# A nanobody against a Clostridium BMC domain protein

The starting design is a 122-residue nanobody (VHH) that sits against the β-strands of a BMC domain-containing protein from Clostridium.

Target: MNKSIGIIETLGYTAALIAADMMLKMAYVDIVKIETIGSGLVSTIIEGDIESVKVALEVGAEAARSSGELIGIHSIAKPLLDLKHEVL

Starting nanobody: QVQLQESGGGSVQAGGSLKLSCAASGRTFNINSMGWFRQAPGQDREFVATIYWDGSTYYADSVKGRFTISRDNAKNTGYLQMNSLKPEDTAVYYCAAMLIDWDDDISITRYWGQGTQVTVSS

The predicted pose of the binder on its target:
Amino acid sequence: MNKSIGIIETLGYTAALIAADMMLKMAYVDIVKIETIGSGLVSTIIEGDIESVKVALEVGAEAARSSGELIGIHSIAKPLLDLKHEVL
Amino acid sequence: QVQLQESGGGSVQAGGSLKLSCAASGRTFNINSMGWFRQAPGQDREFVATIYWDGSTYYADSVKGRFTISRDNAKNTGYLQMNSLKPEDTAVYYCAAMLIDWDDDISITRYWGQGTQVTVSS
């Protein structure tokens, strides 16, 4: 099943967990991974249909801002083609 | 492997401008975002700005309105235009690239440049 992807990046694991909790409560998305990168940077990957992903990222970003530092959010619509062949 | 090389750092008086460049080489086709972080002596690395492949940009509050991030996809190069520089902007600036691997599992890999010094004098 092809699903759209959302990425939310925060400083601090606590902000990432709070954002993930809010996203799961407020939208039909799954957490694919929560990856910590040194210096406190945490990337959280979600999947779902594109509208659910966008809703999740909005509520997650709000939760992250209120509890820590939000670096950014980004969504990628479900790939219809193999993306590694289309990147220049 | 992706290699990142920063350039454009240097010394400038408060109120001045600098433009940093980050050239990416190697297997660059998966770069989803390029960003800038900075680290002053005795402090943790802090987020400055990021630009995603779809053109979306995000800035730290401390630089919003003064810094502009951009990129040239044909050259695999990101840029940070820094205007109205303040002594508080003095730091080593690091370029970072985030790659998404779509193979078996979705995973994120981040590469860092070696850093370029920016010094802003009063």

Numbering is sequential along each chain and follows no antibody scheme. All structures and outcomes here are computed predictions, and real binding may differ.

In CDR2, Tyr52 hydrogen-bonds to target Glu9, Asp54 to target His74, and Tyr58 to the backbone of target Ile73, while Trp53 rests on target Ile76. From CDR3, Trp102, Ile106, Ile108 and Arg110 cover the target's Ile5, Ile76, Ile45 and Ile37. Framework residues Phe37 and Phe47 meet target Leu41 and Ile71.

Every change is made in the nanobody, and each variant is compared with the reference, the best design so far.

## Ile100Phe, Ile106Glu and Arg110Ile

In CDR3, Ile100 grazes target Ile76, Ile106 lies against target Ile5, and Arg110 against target Ile37. The variant ranks worse, and the model cannot place it reliably. A carboxylate beside the nonpolar Ile5 is a plausible cost, though the changes cannot be separated.

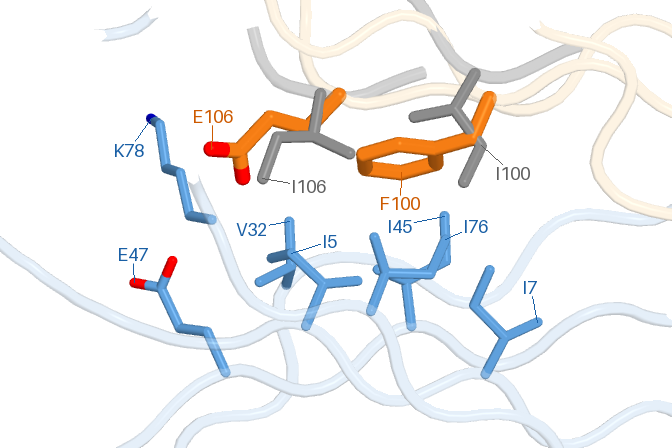
Ile106Glu and Ile100Phe near target Ile5 and Ile76, with old side chains gray, new ones orange and target residues blue. Throughout, dashed lines are the polar contacts of just the one model drawn; only those that persist from model to model count as bonds in the text.

## Tyr52Phe and Arg110Gln

Tyr52 hydrogen-bonds to target Glu9 and leans on target His74, while Arg110 covers target Ile37. This pair is predicted to bind more weakly, with no dependable pose. Phenylalanine keeps the ring but lacks the hydroxyl, so losing the bond to Glu9 may contribute.

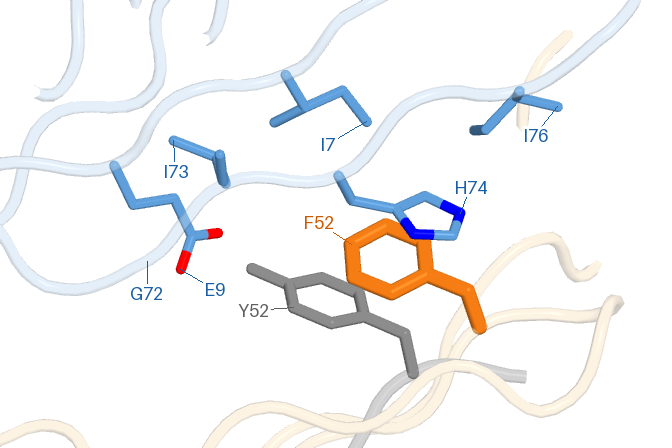
Tyr52Phe with target Glu9 and His74.

## Thr50Leu and Tyr58Glu

In CDR2, Thr50 has no lasting contact, while Tyr58 lies over target Gly72 and Ile73 and bonds to the latter's backbone. The predicted effect is negative, and the docking becomes uncertain. Either added bulk at 50 or a new charge near the target's Ile71 could be responsible.

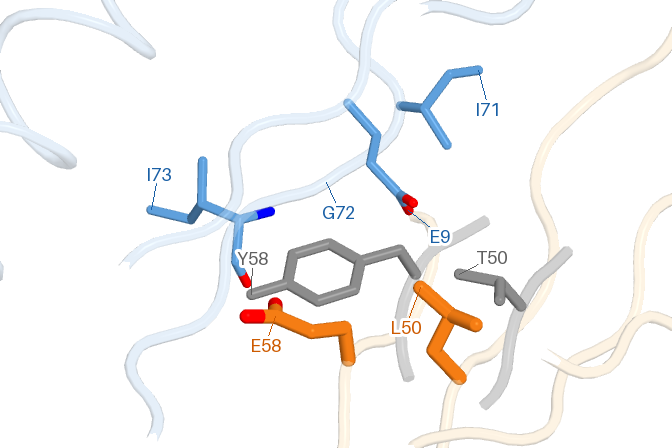
Tyr58Glu and Thr50Leu near target Glu9, Ile71, Gly72 and Ile73.

## Phe29Val

Phe29, in CDR1, makes no consistent contact with the target. The variant ranks about the same, so the reference stands. Valine makes none either, suggesting that the ring contributes little in this pose.

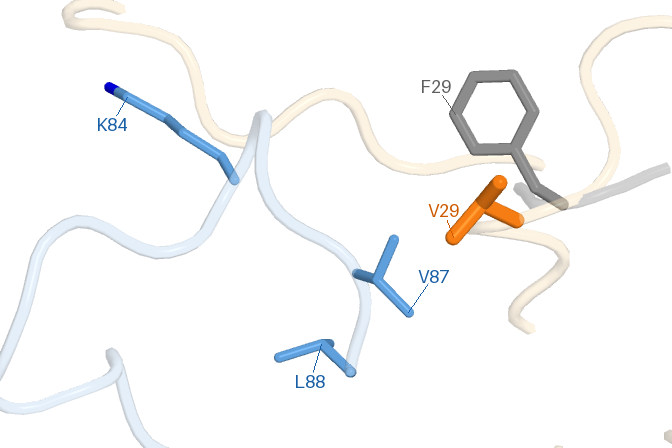
Phe29Val with target Lys84, Val87 and Leu88.

## Asn32Gln, Asp103Trp and Arg110Val

Asn32 in CDR1 brushes target Ile7, His74 and Ile76. In CDR3, Asp103 just reaches target Lys84, and Arg110 rests on target Ile37. By the model, this variant is less likely to bind. No clear pose emerges to show whether the longer amide, the bulky indole or the valine is at fault.

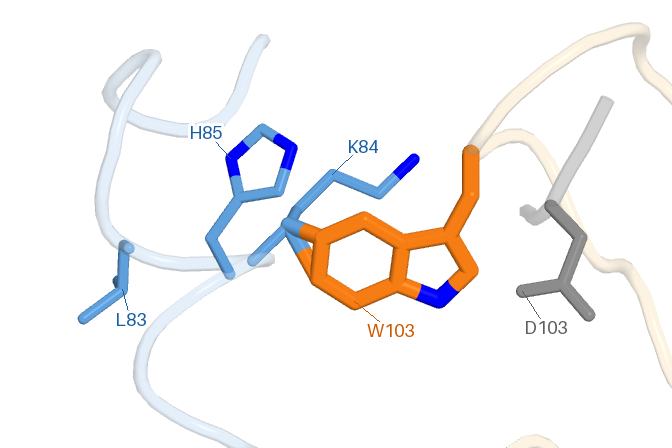
Asp103Trp beside target Leu83, Lys84 and His85.

## Ile106Ser and Arg110Met

These CDR3 residues cover target Ile5 and Ile37, respectively. Changing both is predicted to diminish binding and leaves the placement unresolved. Small, polar serine would shield Ile5 poorly, although methionine may share the cost.

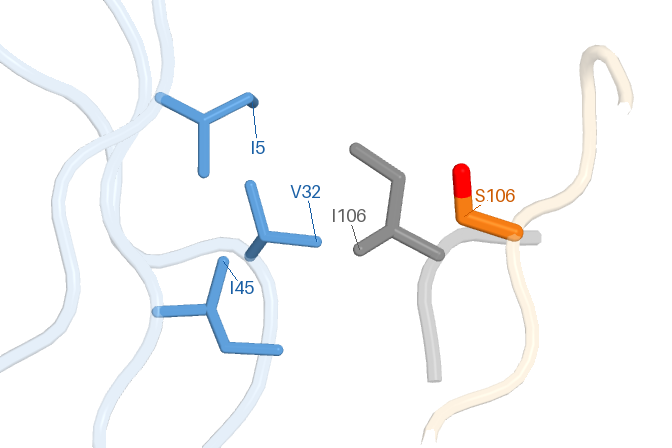
Ile106Ser overlaid on the earlier design's pose, near target Ile5, Val32 and Ile45.

## Tyr52Asp and Ile108His

Tyr52 engages target Glu9 and His74, and Ile108 in CDR3 sits against target Ile45. The variant ranks worse and has no trustworthy pose. Both changes look chemically costly: aspartate brings an acid toward Glu9, and histidine sets a polar ring against an aliphatic side chain.

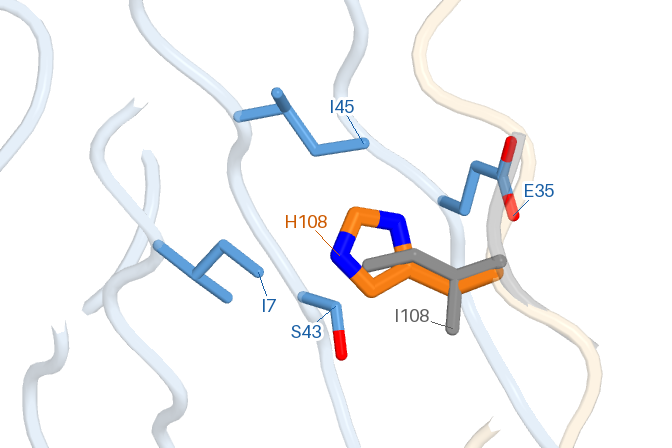
Ile108His overlaid on the earlier design's pose, near target Ile7, Glu35, Ser43 and Ile45.

## Asn30Gly, Tyr52His and Arg110Leu

Asn30 in CDR1 skims target Lys84, Tyr52 bonds to target Glu9, and Arg110 meets target Ile37. Weaker binding is predicted, without a settled complex. Histidine is shorter than tyrosine and may not reach Glu9, but the other changes cloud that reading.

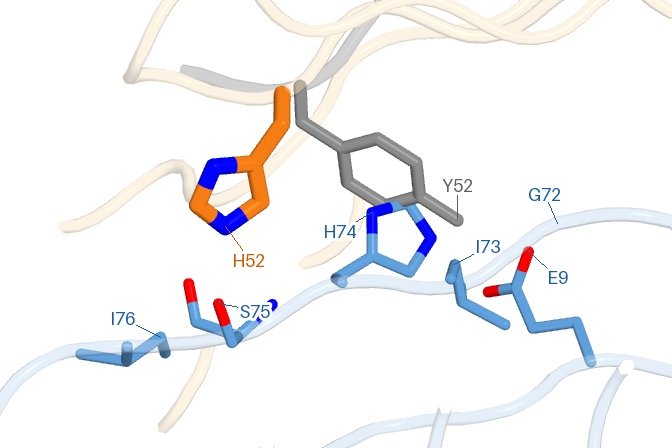
Tyr52His with target Glu9, Gly72 and His74.

## Tyr58Gly, Ser107His and Ile108Leu

Tyr58 contacts target Gly72 and Ile73, including a backbone hydrogen bond. In CDR3, Ser107 has no regular partner and Ile108 touches target Ile45. The variant is predicted to bind more tightly and becomes the reference, carrying all three changes forward.

Gly58 only grazes target Ile71, His107 finds no stable partner, and Leu108 keeps the Ile45 contact. Asn32 now hydrogen-bonds to target His74, which Asp54 releases, and Tyr52 nestles against target Glu9. Removing the ring at 58 may let CDR2 settle differently, but no change can be credited alone.

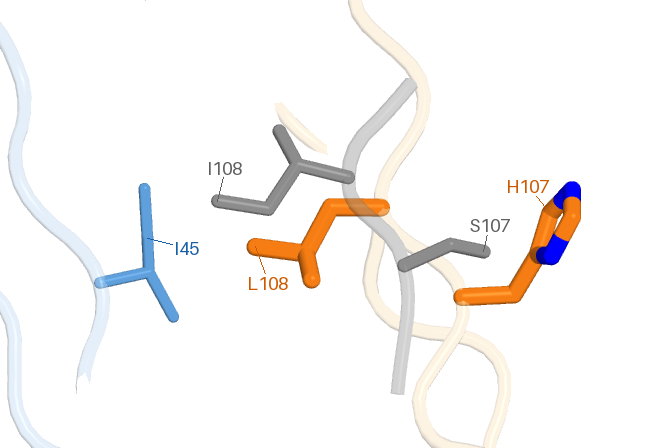
Ile108Leu and Ser107His with target Ile45, the old binder overlaid on the new pose.

## Tyr52Thr and Ile106Leu

Tyr52 bonds to target Glu9 and presses against both it and target His74, while Ile106 covers target Ile5. This variant ranks far worse, and its position is poorly defined. Leucine is a conservative swap, so the likelier cause is threonine, whose hydroxyl lacks tyrosine's reach.

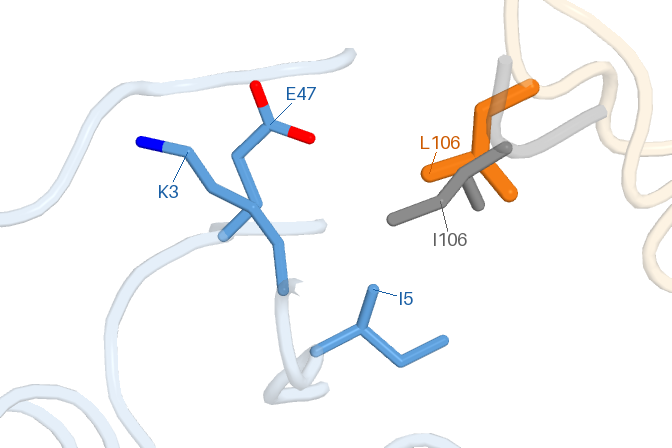
Ile106Leu overlaid on the earlier design's pose, near target Lys3, Ile5 and Glu47.

## Asn32Asp and Thr57Ala

Asn32 hydrogen-bonds to target His74 and contacts target Ile76, while Thr57 in CDR2 lightly touches target Ile71. The predicted effect is strongly positive, and both changes enter the reference.

Asp32 keeps both interactions and also lies snugly against His74. Ala57 remains peripheral, and Trp102 loses its contact with target Ile76. A carboxylate may be a better acceptor for the histidine than an amide is, though a contribution from Ala57 cannot be excluded.

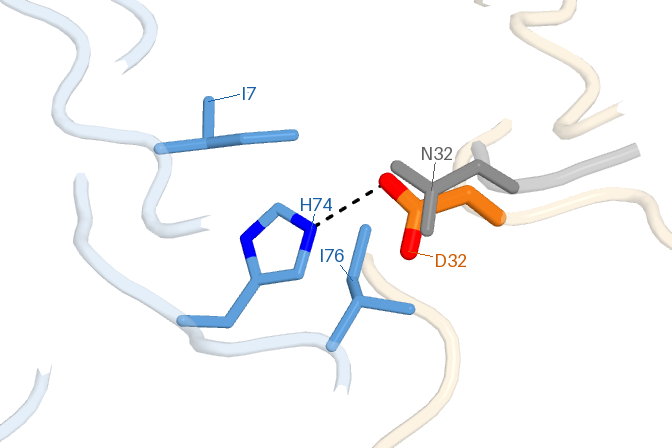
Asn32Asp with target Ile7, His74 and Ile76.

## Asp32Gly and Tyr52His

Asp32 bonds to target His74 and touches target Ile76. Tyr52 bonds to target Glu9 and also spans target Gly72 and His74. The model finds this variant much less likely to bind and offers no firm pose. Glycine removes one polar anchor and histidine probably weakens the other.

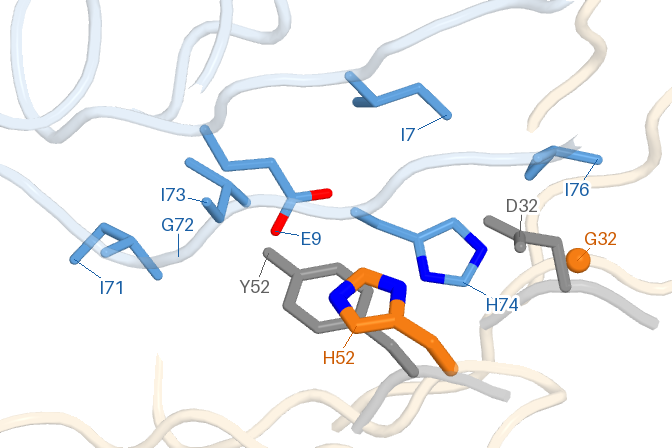
Tyr52His and Asp32Gly near target Glu9, Gly72, His74 and Ile76.

## Tyr52Glu

This change alone replaces the ring that lies across target Glu9, Gly72 and His74 and bonds to Glu9. Binding is predicted to be far weaker, and the complex is no longer well defined. Here the loss traces to position 52 itself. Glutamate probably both forfeits the ring's packing and repels Glu9.

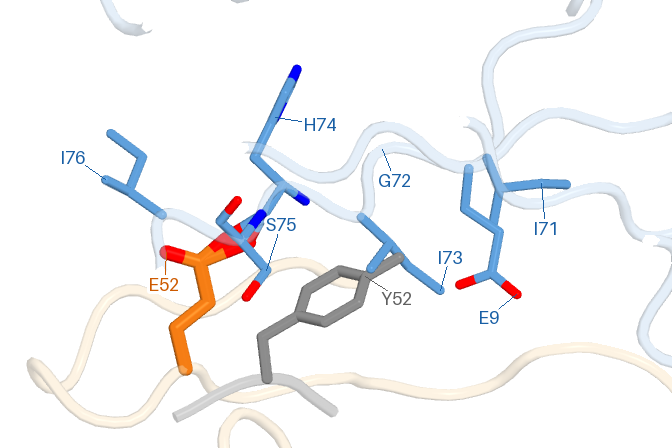
Tyr52Glu with target Glu9, Gly72 and His74.

## Asn30Ser, Tyr52His and Gly58Tyr

Asn30 has no persistent contact in this reference, Tyr52 holds target Glu9, Gly72 and His74, and Gly58 skims target Ile71. The variant ranks far worse and cannot be docked with confidence. The result fits a need for tyrosine at 52, although the restored ring at 58 may also cost something.

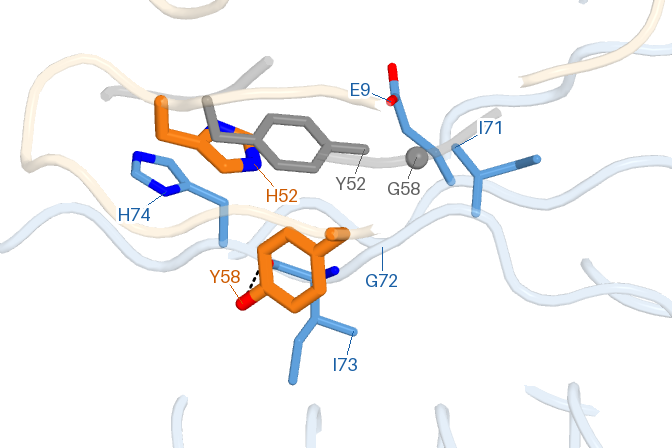
Tyr52His and Gly58Tyr near target Glu9, Ile71, Gly72 and His74.

## Thr50Tyr

Thr50 now makes glancing contact with target Glu9 and Ile71. The change is predicted to diminish binding sharply. Tyr50 presses against Glu9 and Arg110 gains a salt bridge to target Glu35, but Asp32 loses its packing against target His74 and Tyr52 leaves target Gly72. The large ring seems to crowd the site and disturb more valuable contacts.

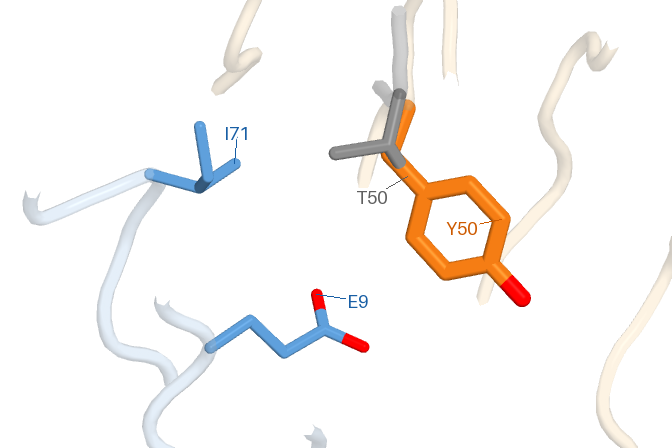
Thr50Tyr with target Glu9 and Ile71.

## Thr50Lys and Asp104Gln

Thr50 sits at the edge of target Glu9 and Ile71, and Asp104 in CDR3 has no regular partner. The pair ranks worse. Lys50 lies against Glu9 and forms a salt bridge with it, Arg110 gains one to target Glu35, and Gln104 stays unengaged. These added contacts do not explain the loss. The cost of fitting a long, charged side chain at 50 may outweigh them.

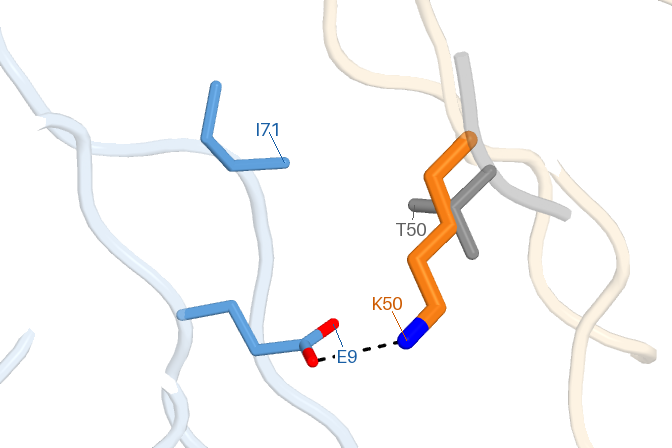
Thr50Lys with target Glu9 and Ile71.

## Asp104Ala

Asp104 makes no sustained contact with the target. Predicted binding is essentially unchanged, and the reference keeps its aspartate. Ala104 is equally detached, though Trp102 regains target Ile76. This tolerance suggests that Thr50Lys drives the preceding loss.

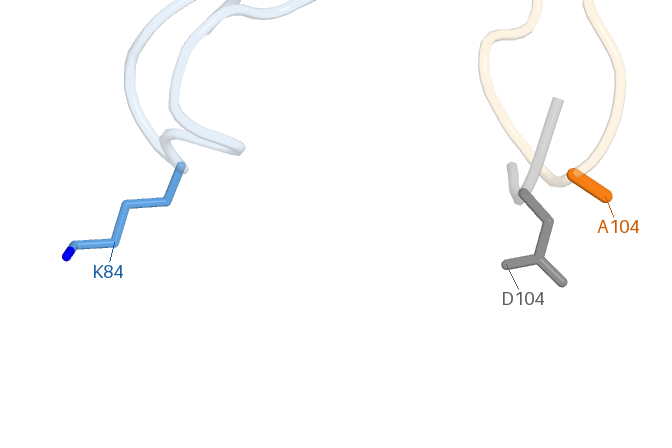
Asp104Ala with target Lys84.

## Thr50Pro, Asp54Glu and Tyr59Asn

These CDR2 residues make only light contacts: Thr50 with target Glu9 and Ile71, Asp54 with target His74, and Tyr59 with target Glu69 and Ile71. The predicted effect is strongly negative, and no reliable pose remains. Proline could distort the strand leading to Tyr52, but its effect is not isolated.

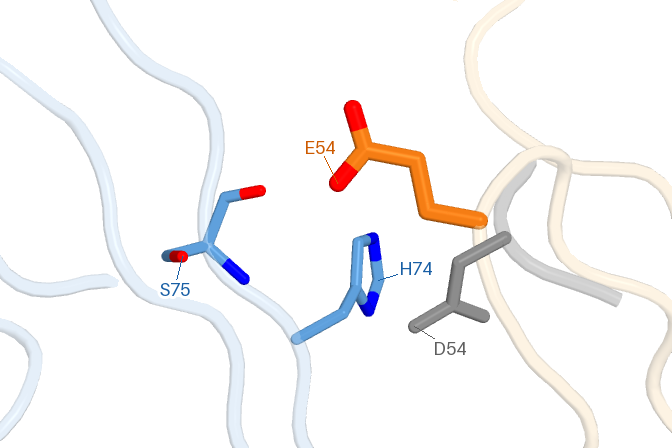
Asp54Glu overlaid on the earlier design's pose, near target His74 and Ser75.

## Arg110Ala

In the reference, Arg110 forms a salt bridge with target Glu9 and rests on target Ile37. The change is predicted to boost binding and is carried forward.

Ala110 makes no lasting contact, and the pose shifts. Phe29 now lies against target Leu83 and Lys84, with a backbone hydrogen bond to Lys84. Asp32 leaves target Ile76, Phe37 leaves target Ile37, and a backbone-to-backbone bond between Arg45 and target Ser39 is lost. Removing the long side chain may let CDR1 reach the target's C-terminal helix. The earlier losing substitutions at 110 were all larger than alanine and came with other changes, so their own effects are unknown.

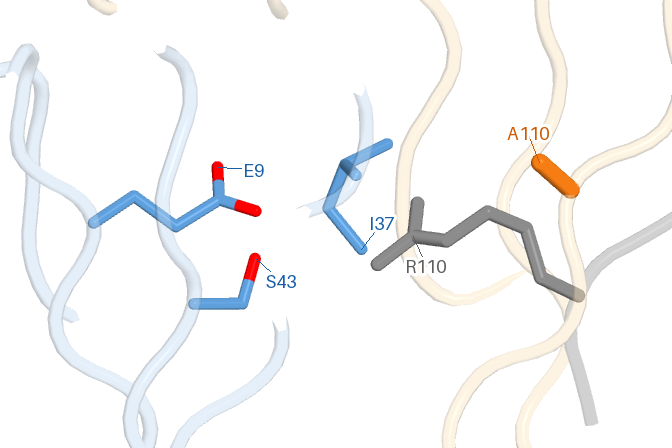
Arg110Ala with target Glu9, Ile37 and Ser43.

## The final design

The Arg110Ala variant is the best overall. It also carries Asn32Asp, Thr57Ala, Tyr58Gly, Ser107His and Ile108Leu, ranks far better than the start, and has a confidently predicted interface.

Final nanobody: QVQLQESGGGSVQAGGSLKLSCAASGRTFNIDSMGWFRQAPGQDREFVATIYWDGSAGYADSVKGRFTISRDNAKNTGYLQMNSLKPEDTAVYYCAAMLIDWDDDIHLTAYWGQGTQVTVSS

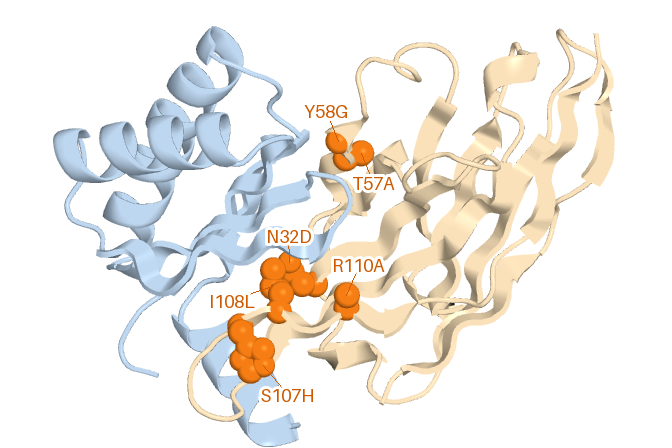
The whole final complex, with the target pale blue, the nanobody pale orange and side chains that differ from the start as orange spheres.

## What this target wants from a binder

The predictions favor a polar core aimed at target Glu9 and His74. Tyrosine at binder position 52 offers a hydroxyl to Glu9 and a ring across target Gly72 and His74, and every variant replacing it ranks worse. Aspartate at 32 appears to suit His74, although it is never tested alone.

Around this core, the modelled interface relies on nonpolar side chains. Ile106 covers target Ile5, Leu108 covers target Ile7 and Ile45, and Met98 covers target Ile37. Phe37 and Phe47 meet target Leu41, while Trp53 lies on target Ile76 and Leu80. Phe29 and Trp102 engage the helix around target Lys84, so the earlier tolerance of Phe29Val may no longer hold. At the rim, Asp105 forms a salt bridge with target Lys33.

The predictions also favor small residues: threonine retained at 50, alanine at 110 and, less certainly, glycine at 58. They argue against bulk or proline at 50, acids at 52 and, tentatively, polar residues at 106 and 108. A salt bridge to target Glu9 is not enough reason to keep a long side chain, since the variant adding one through Lys50 ranks worse and the one giving up Arg110's ranks better.